# Fitting a nanobody to a greasy, arginine-rimmed face of a RelE toxin

The target is RelE, the toxin of an addiction module from unclassified Xanthomonadales; RelE-family toxins typically cut messenger RNA on the ribosome. The binder is a nanobody. The site is awkward because it mixes exposed hydrophobic side chains with a good deal of charge, mostly positive. A binder has to cover the grease without stranding polar groups and answer the charge without adding to it.

Everything below, structures and outcomes alike, is computed; nothing has been measured.

Target sequence: MRRLNLSRSAEKSLRRVPQKPQKQLAEKLLQLSIDPRPADSIKLADSDYFRVRVADYRIVYAFSTTTVEVLLVDHRDQVYRRLPR

Starting nanobody: QVQLVESGGGSVQAGGSLRLSCVASGDNFDILGAGWFRQAPGKEREGVAALTSSGSIIYYADSVKGRFTVSLDNAKNTVYLQMNSLKPEDTALYYCAALIATILPDGGRVIKDYWGQGTQVTVSA

Predicted complex (target, then binder):
Amino acid sequence: MRRLNLSRSAEKSLRRVPQKPQKQLAEKLLQLSIDPRPADSIKLADSDYFRVRVADYRIVYAFSTTTVEVLLVDHRDQVYRRLPR
Amino acid sequence: QVQLVESGGGSVQAGGSLRLSCVASGDNFDILGAGWFRQAPGKEREGVAALTSSGSIIYYADSVKGRFTVSLDNAKNTVYLQMNSLKPEDTALYYCAALIATILPDGGRVIKDYWGQGTQVTVSA
Repeated sequence: MRRLNLSRSAEKSLRRVPQKPQKQLAEKLLQLSIDPRPADSIKLADSDYFRVRVADYRIVYAFSTTTVEVLLVDHRDQVYRRLPR
Repeated sequence: QVQLVESGGGSVQAGGSLRLSCVASGDNFDILGAGWFRQAPGKEREGVAALTSSGSIIYYADSVKGRFTVSLDNAKNTVYLQMNSLKPEDTALYYCAALIATILPDGGRVIKDYWGQGTQVTVSA
């Protein structure tokens, strides 16, 4: 299992998620820590980031042999769309 | 803050069984998911088994399917690994890991992974 490093933005977003979808997101995060390239993952263009969907949410992340770096946790209806460099 | 402590390791002959326990302790937390990992000397750490707090299985390694069972007792904050039909190749240091929400005074939930120190399992031929 890789260590799970949440960005400040991702941590804040995840805290605001209602408890039921938060559990679904946590399940996905644990899955990513074991296998960071599940079949439903998509590599984002011009970046080292990947995306997976969980219900109405998306997780944007990168990984190494030892970590999963969680950049964003977004609801699909959120205005916030930009990735930091 | 939250601490994971494994127990139940030891030495057993091939074909035997062991049950590992991992107790989470601390203030104001929920286990969201947990799993077992192992590392044999000279090998990379590998995932063994993992589940959600609702009891849904996330993962079993192919090498342990049908022999190992992971479970969680939410009332005791304890993750178990029942290991049956043990083989010498199961010899490793076994770690517990959990994804835990810590509940802040404002009601916010901080999610972080926690790891135990490991418990040794040795299976002799």

Numbering runs sequentially along each chain, so it is not a standard antibody scheme. On the target, L14, A26, L29, L30 and I34 form the helical part of the apolar surface, and L4 and L6 add a strand. M1 sits at the edge. R2, R3, R15 and K23 bring positive charge, E11 and E27 negative charge, and Q19 and Q22 neutral polarity.

## I111V with D113E

Model says I111V plus D113E leaves the interface with the target about as it was, so the starting design remains the current lead. Both positions are in CDR3. V111 still rests against the target's L14 and Q22, as I111 does. E113 keeps the hydrogen bond to the backbone of L4 but loses D113's salt bridge with R3, while the binder's D106 gains one with R15. That exchange of ionic contacts may explain the level result.

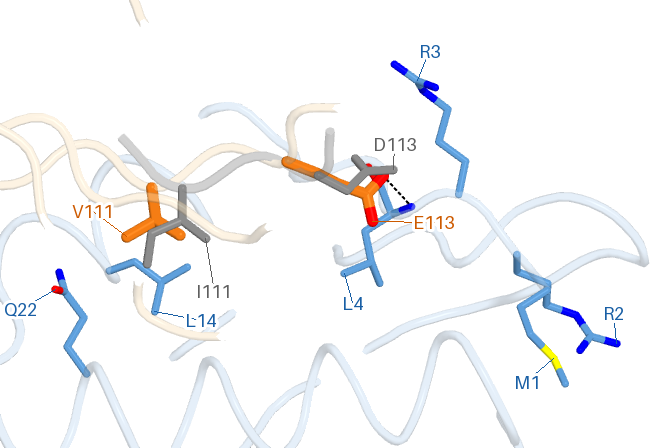
Close-up of I111V and D113E, with the old side chains gray, the new ones orange and target residues including R3, L4, L14 and Q22 blue. Here and below, any dashes link polar atoms that lie close in one sampled model; the text follows the consensus of the predictions, so the two can differ.

## L99V with R109Q

L99V plus R109Q was evaluated for its effect on binding to the target, and the predicted call is unfavorable; the lead stands. In the lead, CDR3 residue L99 nestles against the target's L4 and A26, and R109 hydrogen-bonds to Q22. The mutant has no reliably modelled pose, so its new contacts cannot be read. Valine is smaller than leucine and glutamine lacks arginine's charge, but the pair cannot be separated.

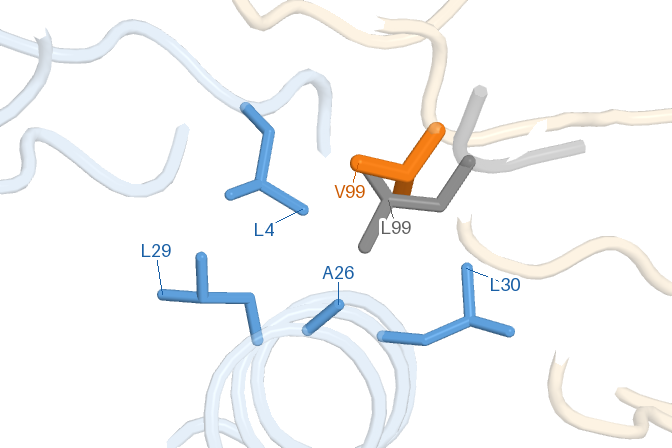
Close-up of L99V beside L4, A26, L29 and L30 of the target.

## L99N

For the L99N mutant, the predicted strength of binding shrinks a great deal, and the current lead is kept. This mutation stands alone, so the loss belongs to position 99. L99 sits against L4 and A26 of the target; N99 has no trustworthy placement. The likely reason is polarity: asparagine is a poor match for an apolar pocket.

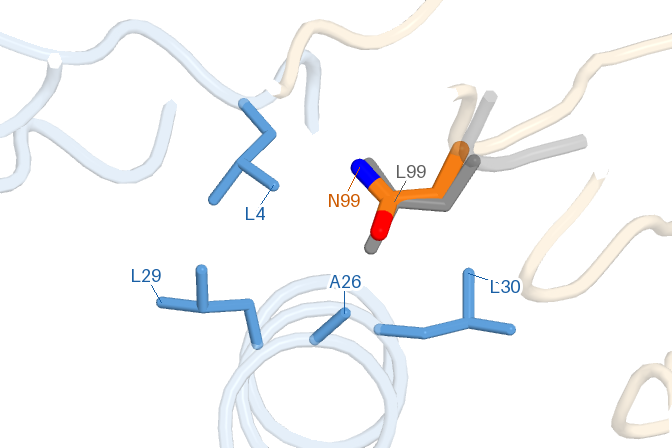
Close-up of L99N beside L4, A26, L29 and L30 of the target.

## S56R with L104M

The likely effect of S56R plus L104M is that binding gets stronger, and this mutant becomes the current lead. The mutated residues themselves explain little: neither S56 nor R56, in CDR2, holds a steady target contact, and in CDR3 M104 only grazes R15, as L104 does. What appears is a salt bridge between the binder's D106 and the target's R15, which may contribute. Neither mutation can claim the gain.

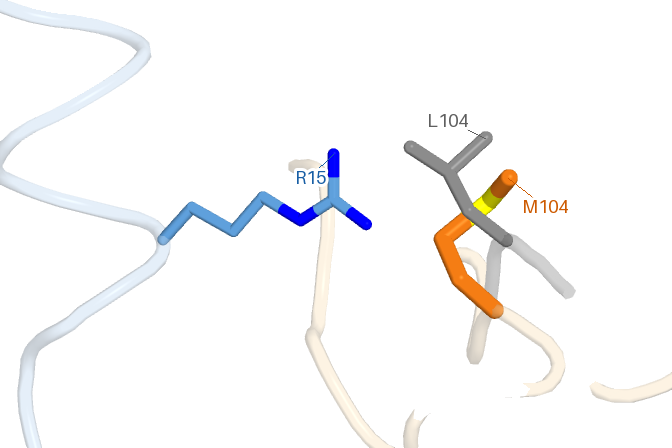
Close-up of L104M beside R15 of the target.

## Y59L

For binding to the target, Y59L is predicted to be detrimental, and the lead is unchanged. In CDR2, both Y59 and L59 lie against the target's I34. S54 of the binder picks up a hydrogen bond to E27, but I58 loses its contact with L30. Leucine is smaller and has no aromatic ring, so it probably covers this edge less well.

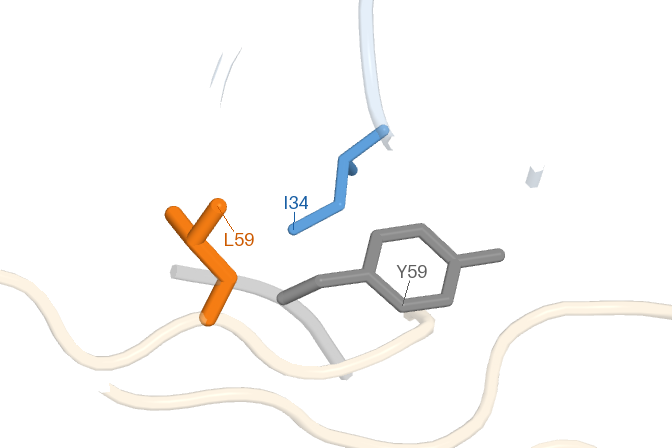
Close-up of Y59L beside I34 of the target.

## S53M with L99F, R109K and D113S

Per the model, binding after S53M, L99F, R109K and D113S moves sharply downward relative to the current lead, which stays in place. The lead has S53 skimming K23, L99 against L4 and A26, R109 lying along Q19 and Q22 with a hydrogen bond to Q22, and D113 paired with R3 while touching L4. None of the replacements is placed with confidence. D113S removes a negative charge facing R3, a plausible cost, but four mutations together leave the blame shared.

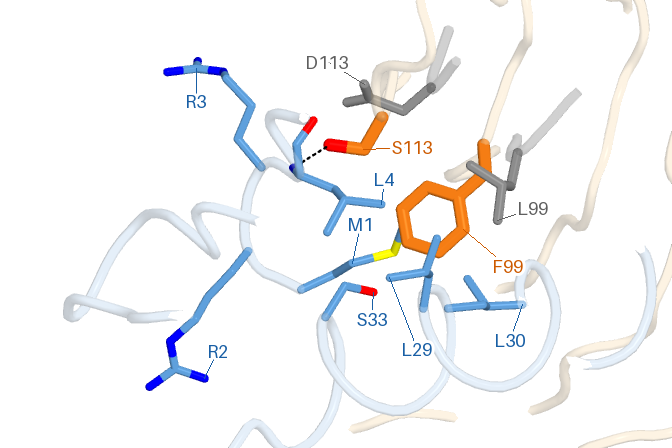
Close-up of L99F and D113S, with target residues including R3, L4, L29 and L30.

## L32W with S53E, L99E and R109T

Model says L32W, S53E, L99E and R109T together greatly weaken the interface with the target; the lead holds. There are new contacts: W32, in CDR1, leaves A26 for Q19, Q22 and K23, E53 forms a salt bridge with K23, and E99 touches A26 and L30 and hydrogen-bonds to the backbone of L30. Against that, T109 keeps only a contact with Q22, and D113 loses its salt bridge with R3. Putting a charged E99 among apolar residues may outweigh the gains, though the combination isolates nothing.

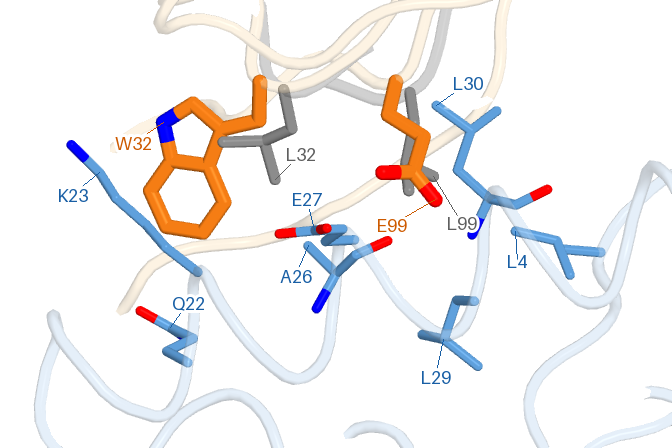
Close-up of L32W and L99E, with target residues including Q22, K23, A26 and L30.

## R109K

R109K was evaluated for its effect on binding to the target, and the predicted call is strongly unfavorable, so the lead remains. As a single mutation, it is informative. K109 keeps a hydrogen bond to the target's Q22 but gives up R109's broader contact with Q19 and Q22, and the framework residue W115 drops its contact with R3. Since the positive charge is retained, arginine's larger head group is probably what matters.

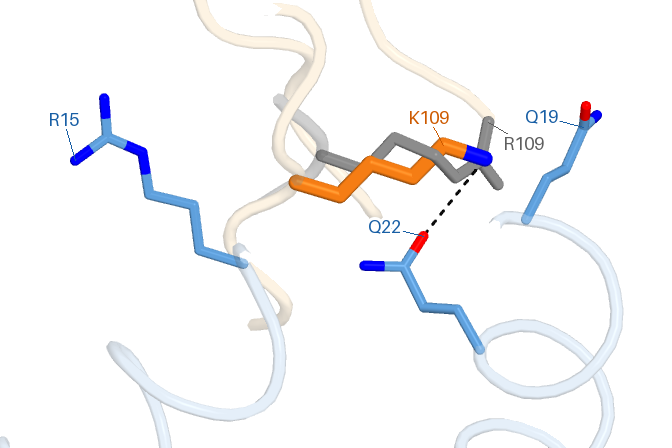
Close-up of R109K beside R15, Q19 and Q22 of the target.

## Y59A with G108R

For the Y59A plus G108R mutant, the predicted strength of binding shrinks markedly, and the current lead carries on. A59 still reaches I34, though with a much smaller side chain. In CDR3, G108 merely skims R15, whereas R108 presses a like charge against it. The salt bridges from D106 to R15 and from D113 to R3 both disappear. Repulsion at R15 is a reasonable suspicion, but the two mutations are not separated.

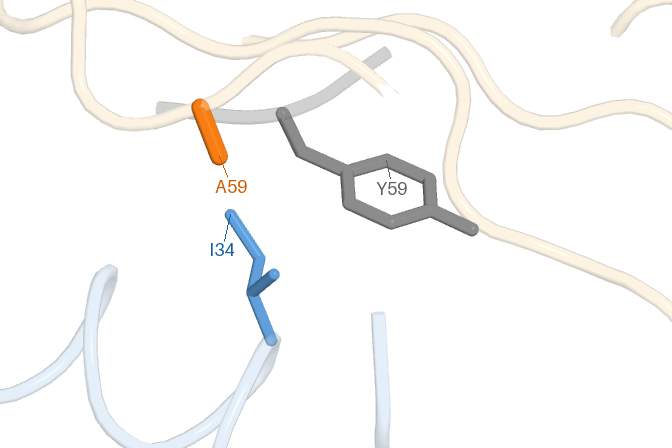
Close-up of Y59A beside I34 of the target.

## A97L

The likely effect of A97L is that binding gets stronger, and the mutant becomes the current lead. A97, in CDR3, makes only slight contact with the target's M1; L97 rests firmly against it. With a single mutation, the gain belongs to this position, and the larger apolar side chain meeting an apolar methionine is the likely reason.

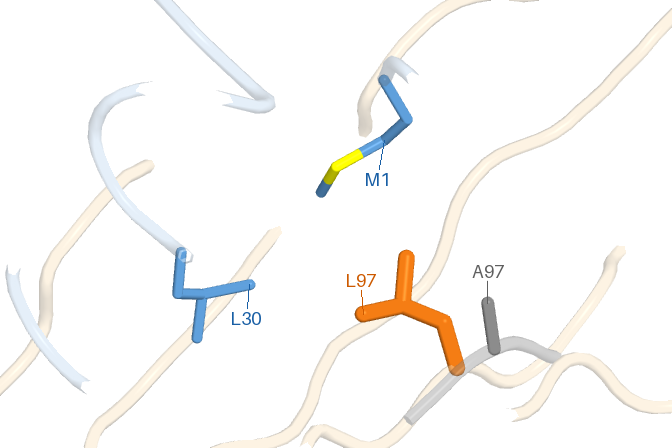
Close-up of A97L beside M1 and L30 of the target.

## G33L with R56N, L99F and G108Q

For binding to the target, G33L, R56N, L99F and G108Q are together predicted to be highly detrimental, and the lead survives. In the lead, G33 of CDR1 brushes L30, R56 now forms a salt bridge with E27, L99 covers L4 and A26, and G108 lies near R15. The mutant yields no dependable pose. Neutral N56 cannot replace the charge pairing with E27, which may be part of the loss.

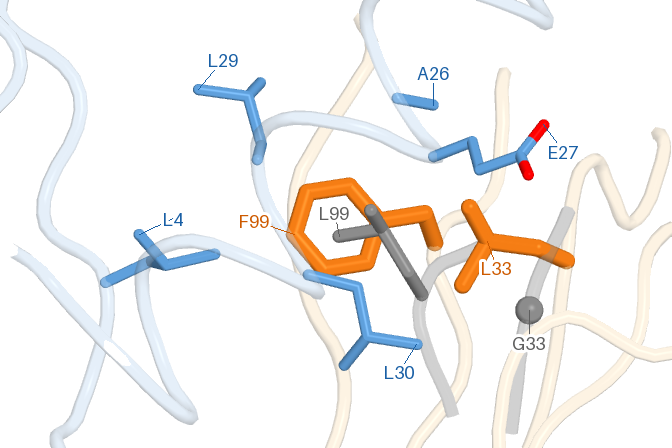
Close-up of G33L and L99F, with target residues including L4, A26, E27 and L30.

## A101L with I111V

Per the model, binding after A101L plus I111V, relative to the current lead, moves far downward, and the lead is retained. A101, in CDR3, has no steady target contact, and I111 lies against Q22. The mutant's pose is not reliable. I111V was already part of a pair that came out level, so the bulkier L101 is the likelier culprit, though this pair does not prove it.

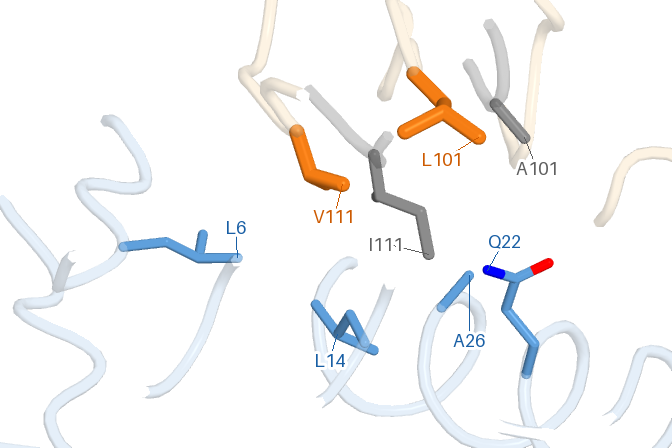
Close-up of A101L and I111V, with target residues L6, L14, Q22 and A26.

## I58T with L97A

Model says I58T plus L97A severely weakens the interface with the target, and the lead keeps L97. In CDR2, I58 touches L30 and Q31 while T58 touches nothing steadily; A97 likewise loses M1. The whole pose shifts: A50 reaches M1 and T52 reaches L30, but D113 loses its contacts with L4, and R45 comes near the like-charged R3. Losing two apolar side chains at once probably loosens the fit.

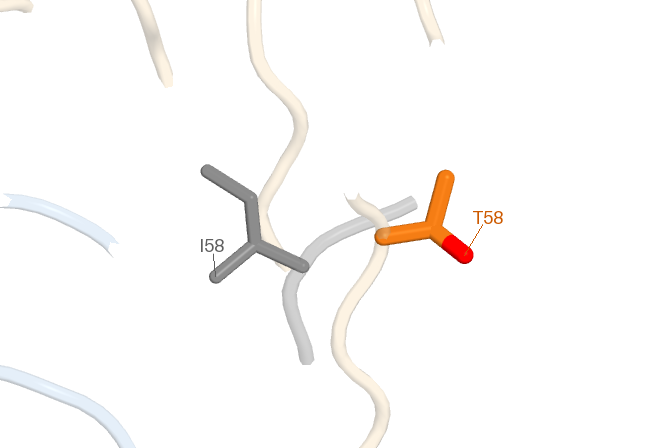
Close-up of I58T, with the old binder laid onto the new pose and no target residue close enough to be drawn.

## G33H with I58M, I111V and D113Y

G33H, I58M, I111V and D113Y were evaluated for their effect on binding to the target, and the predicted call is favorable; this mutant becomes the current lead. H33 hydrogen-bonds to the backbone of A26 and covers L30. M58 stays on L30, and V111 contacts both L14 and Q22. Y113 gives up D113's salt bridge with R3 and hydrogen bond to the backbone of L4, but lies against L4 and L6. L97 loses M1, while A50 and Y59 gain it. Greater apolar coverage probably helps, though no single mutation earns the credit.

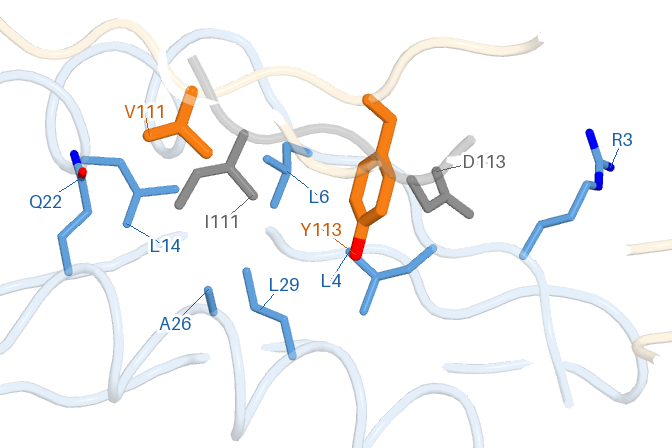
Close-up of I111V and D113Y, with target residues including L4, L6, L14 and Q22.

## L51H with Y59E, G108Y and Y113F

For the L51H, Y59E, G108Y and Y113F mutant, the predicted strength of binding shrinks heavily, and the lead is unchanged. The lead has L51 of CDR2 skirting L30, Y59 on M1 and I34, G108 near R15, and Y113 on L4 and L6. No replacement is confidently placed. Y59E sets a charge against two apolar residues, a likely problem, but the four effects cannot be divided.

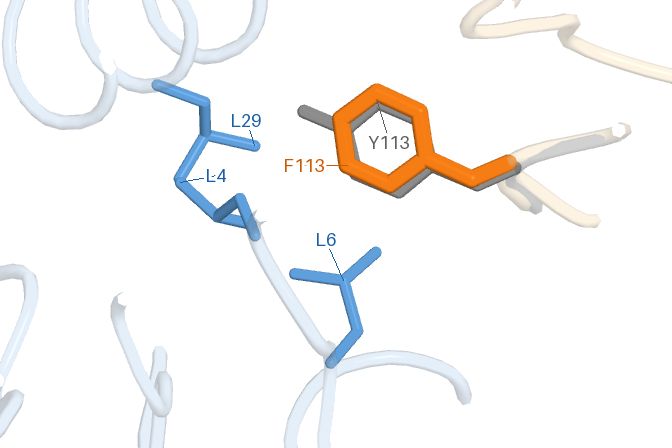
Close-up of Y113F, with the variant laid onto the earlier design's pose beside L4, L6 and L29 of the target.

## A101L

The likely effect of A101L is that binding gets much weaker, so the lead is kept. Tested alone, the mutation owns this loss. Both A101 and L101 only skim Q22, so the direct contact explains nothing. Around it, D106 loses its salt bridge with R15, and R109 trades Q19 for R15 and drops its backbone hydrogen bond to Q22. The larger side chain probably disturbs CDR3.

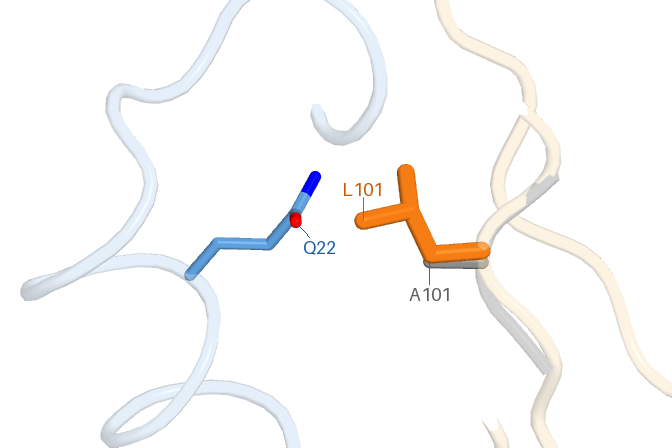
Close-up of A101L beside Q22 of the target.

## The best design

The overall best is the mutant that brought in G33H, I58M, I111V and D113Y, on top of S56R, L104M and A97L. It is predicted to bind far better than the starting nanobody, with a confidently modelled interface.

Final nanobody: QVQLVESGGGSVQAGGSLRLSCVASGDNFDILHAGWFRQAPGKEREGVAALTSSGRIMYYADSVKGRFTVSLDNAKNTVYLQMNSLKPEDTALYYCLALIATIMPDGGRVVKYYWGQGTQVTVSA

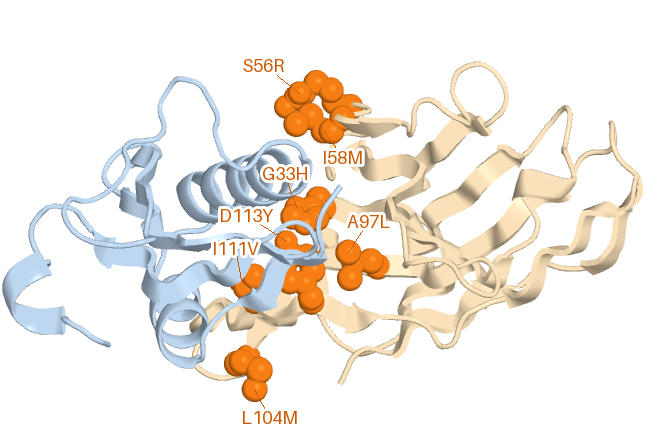
The whole final complex, with the target pale blue, the binder pale orange and the side chains that differ from the start shown as orange spheres.

## What this target wants from a binder

The predictions favor an apolar core with selective charge around it. L99 is the clearest anchor: asparagine alone is very costly there, and valine, phenylalanine and glutamate appear only in losing combinations. Position 59 favors tyrosine, since leucine alone is worse and alanine and glutamate fare badly in company. Position 113 accepts either an acid facing R3 or a tyrosine covering L4 and L6; the tyrosine arrives in a winning group, so its own share is unknown. At 111, valine appears to serve about as well as isoleucine. Leucine at 97 helps when introduced, although its contact with M1 is later taken over by neighbors.

Among the polar positions, R109 wants to stay arginine against Q19 and Q22, because even lysine is a large step down. R56 facing E27 and D106 facing R15 are sensible charge pairings, though neither is tested in isolation.

What to avoid is polarity or charge in the apolar pocket, extra positive charge near R15, and bulk at A101, where leucine alone is strongly unfavorable despite hardly changing its own contact. G108 is best left as glycine for now, as every replacement sits in a losing combination, but none is tested alone.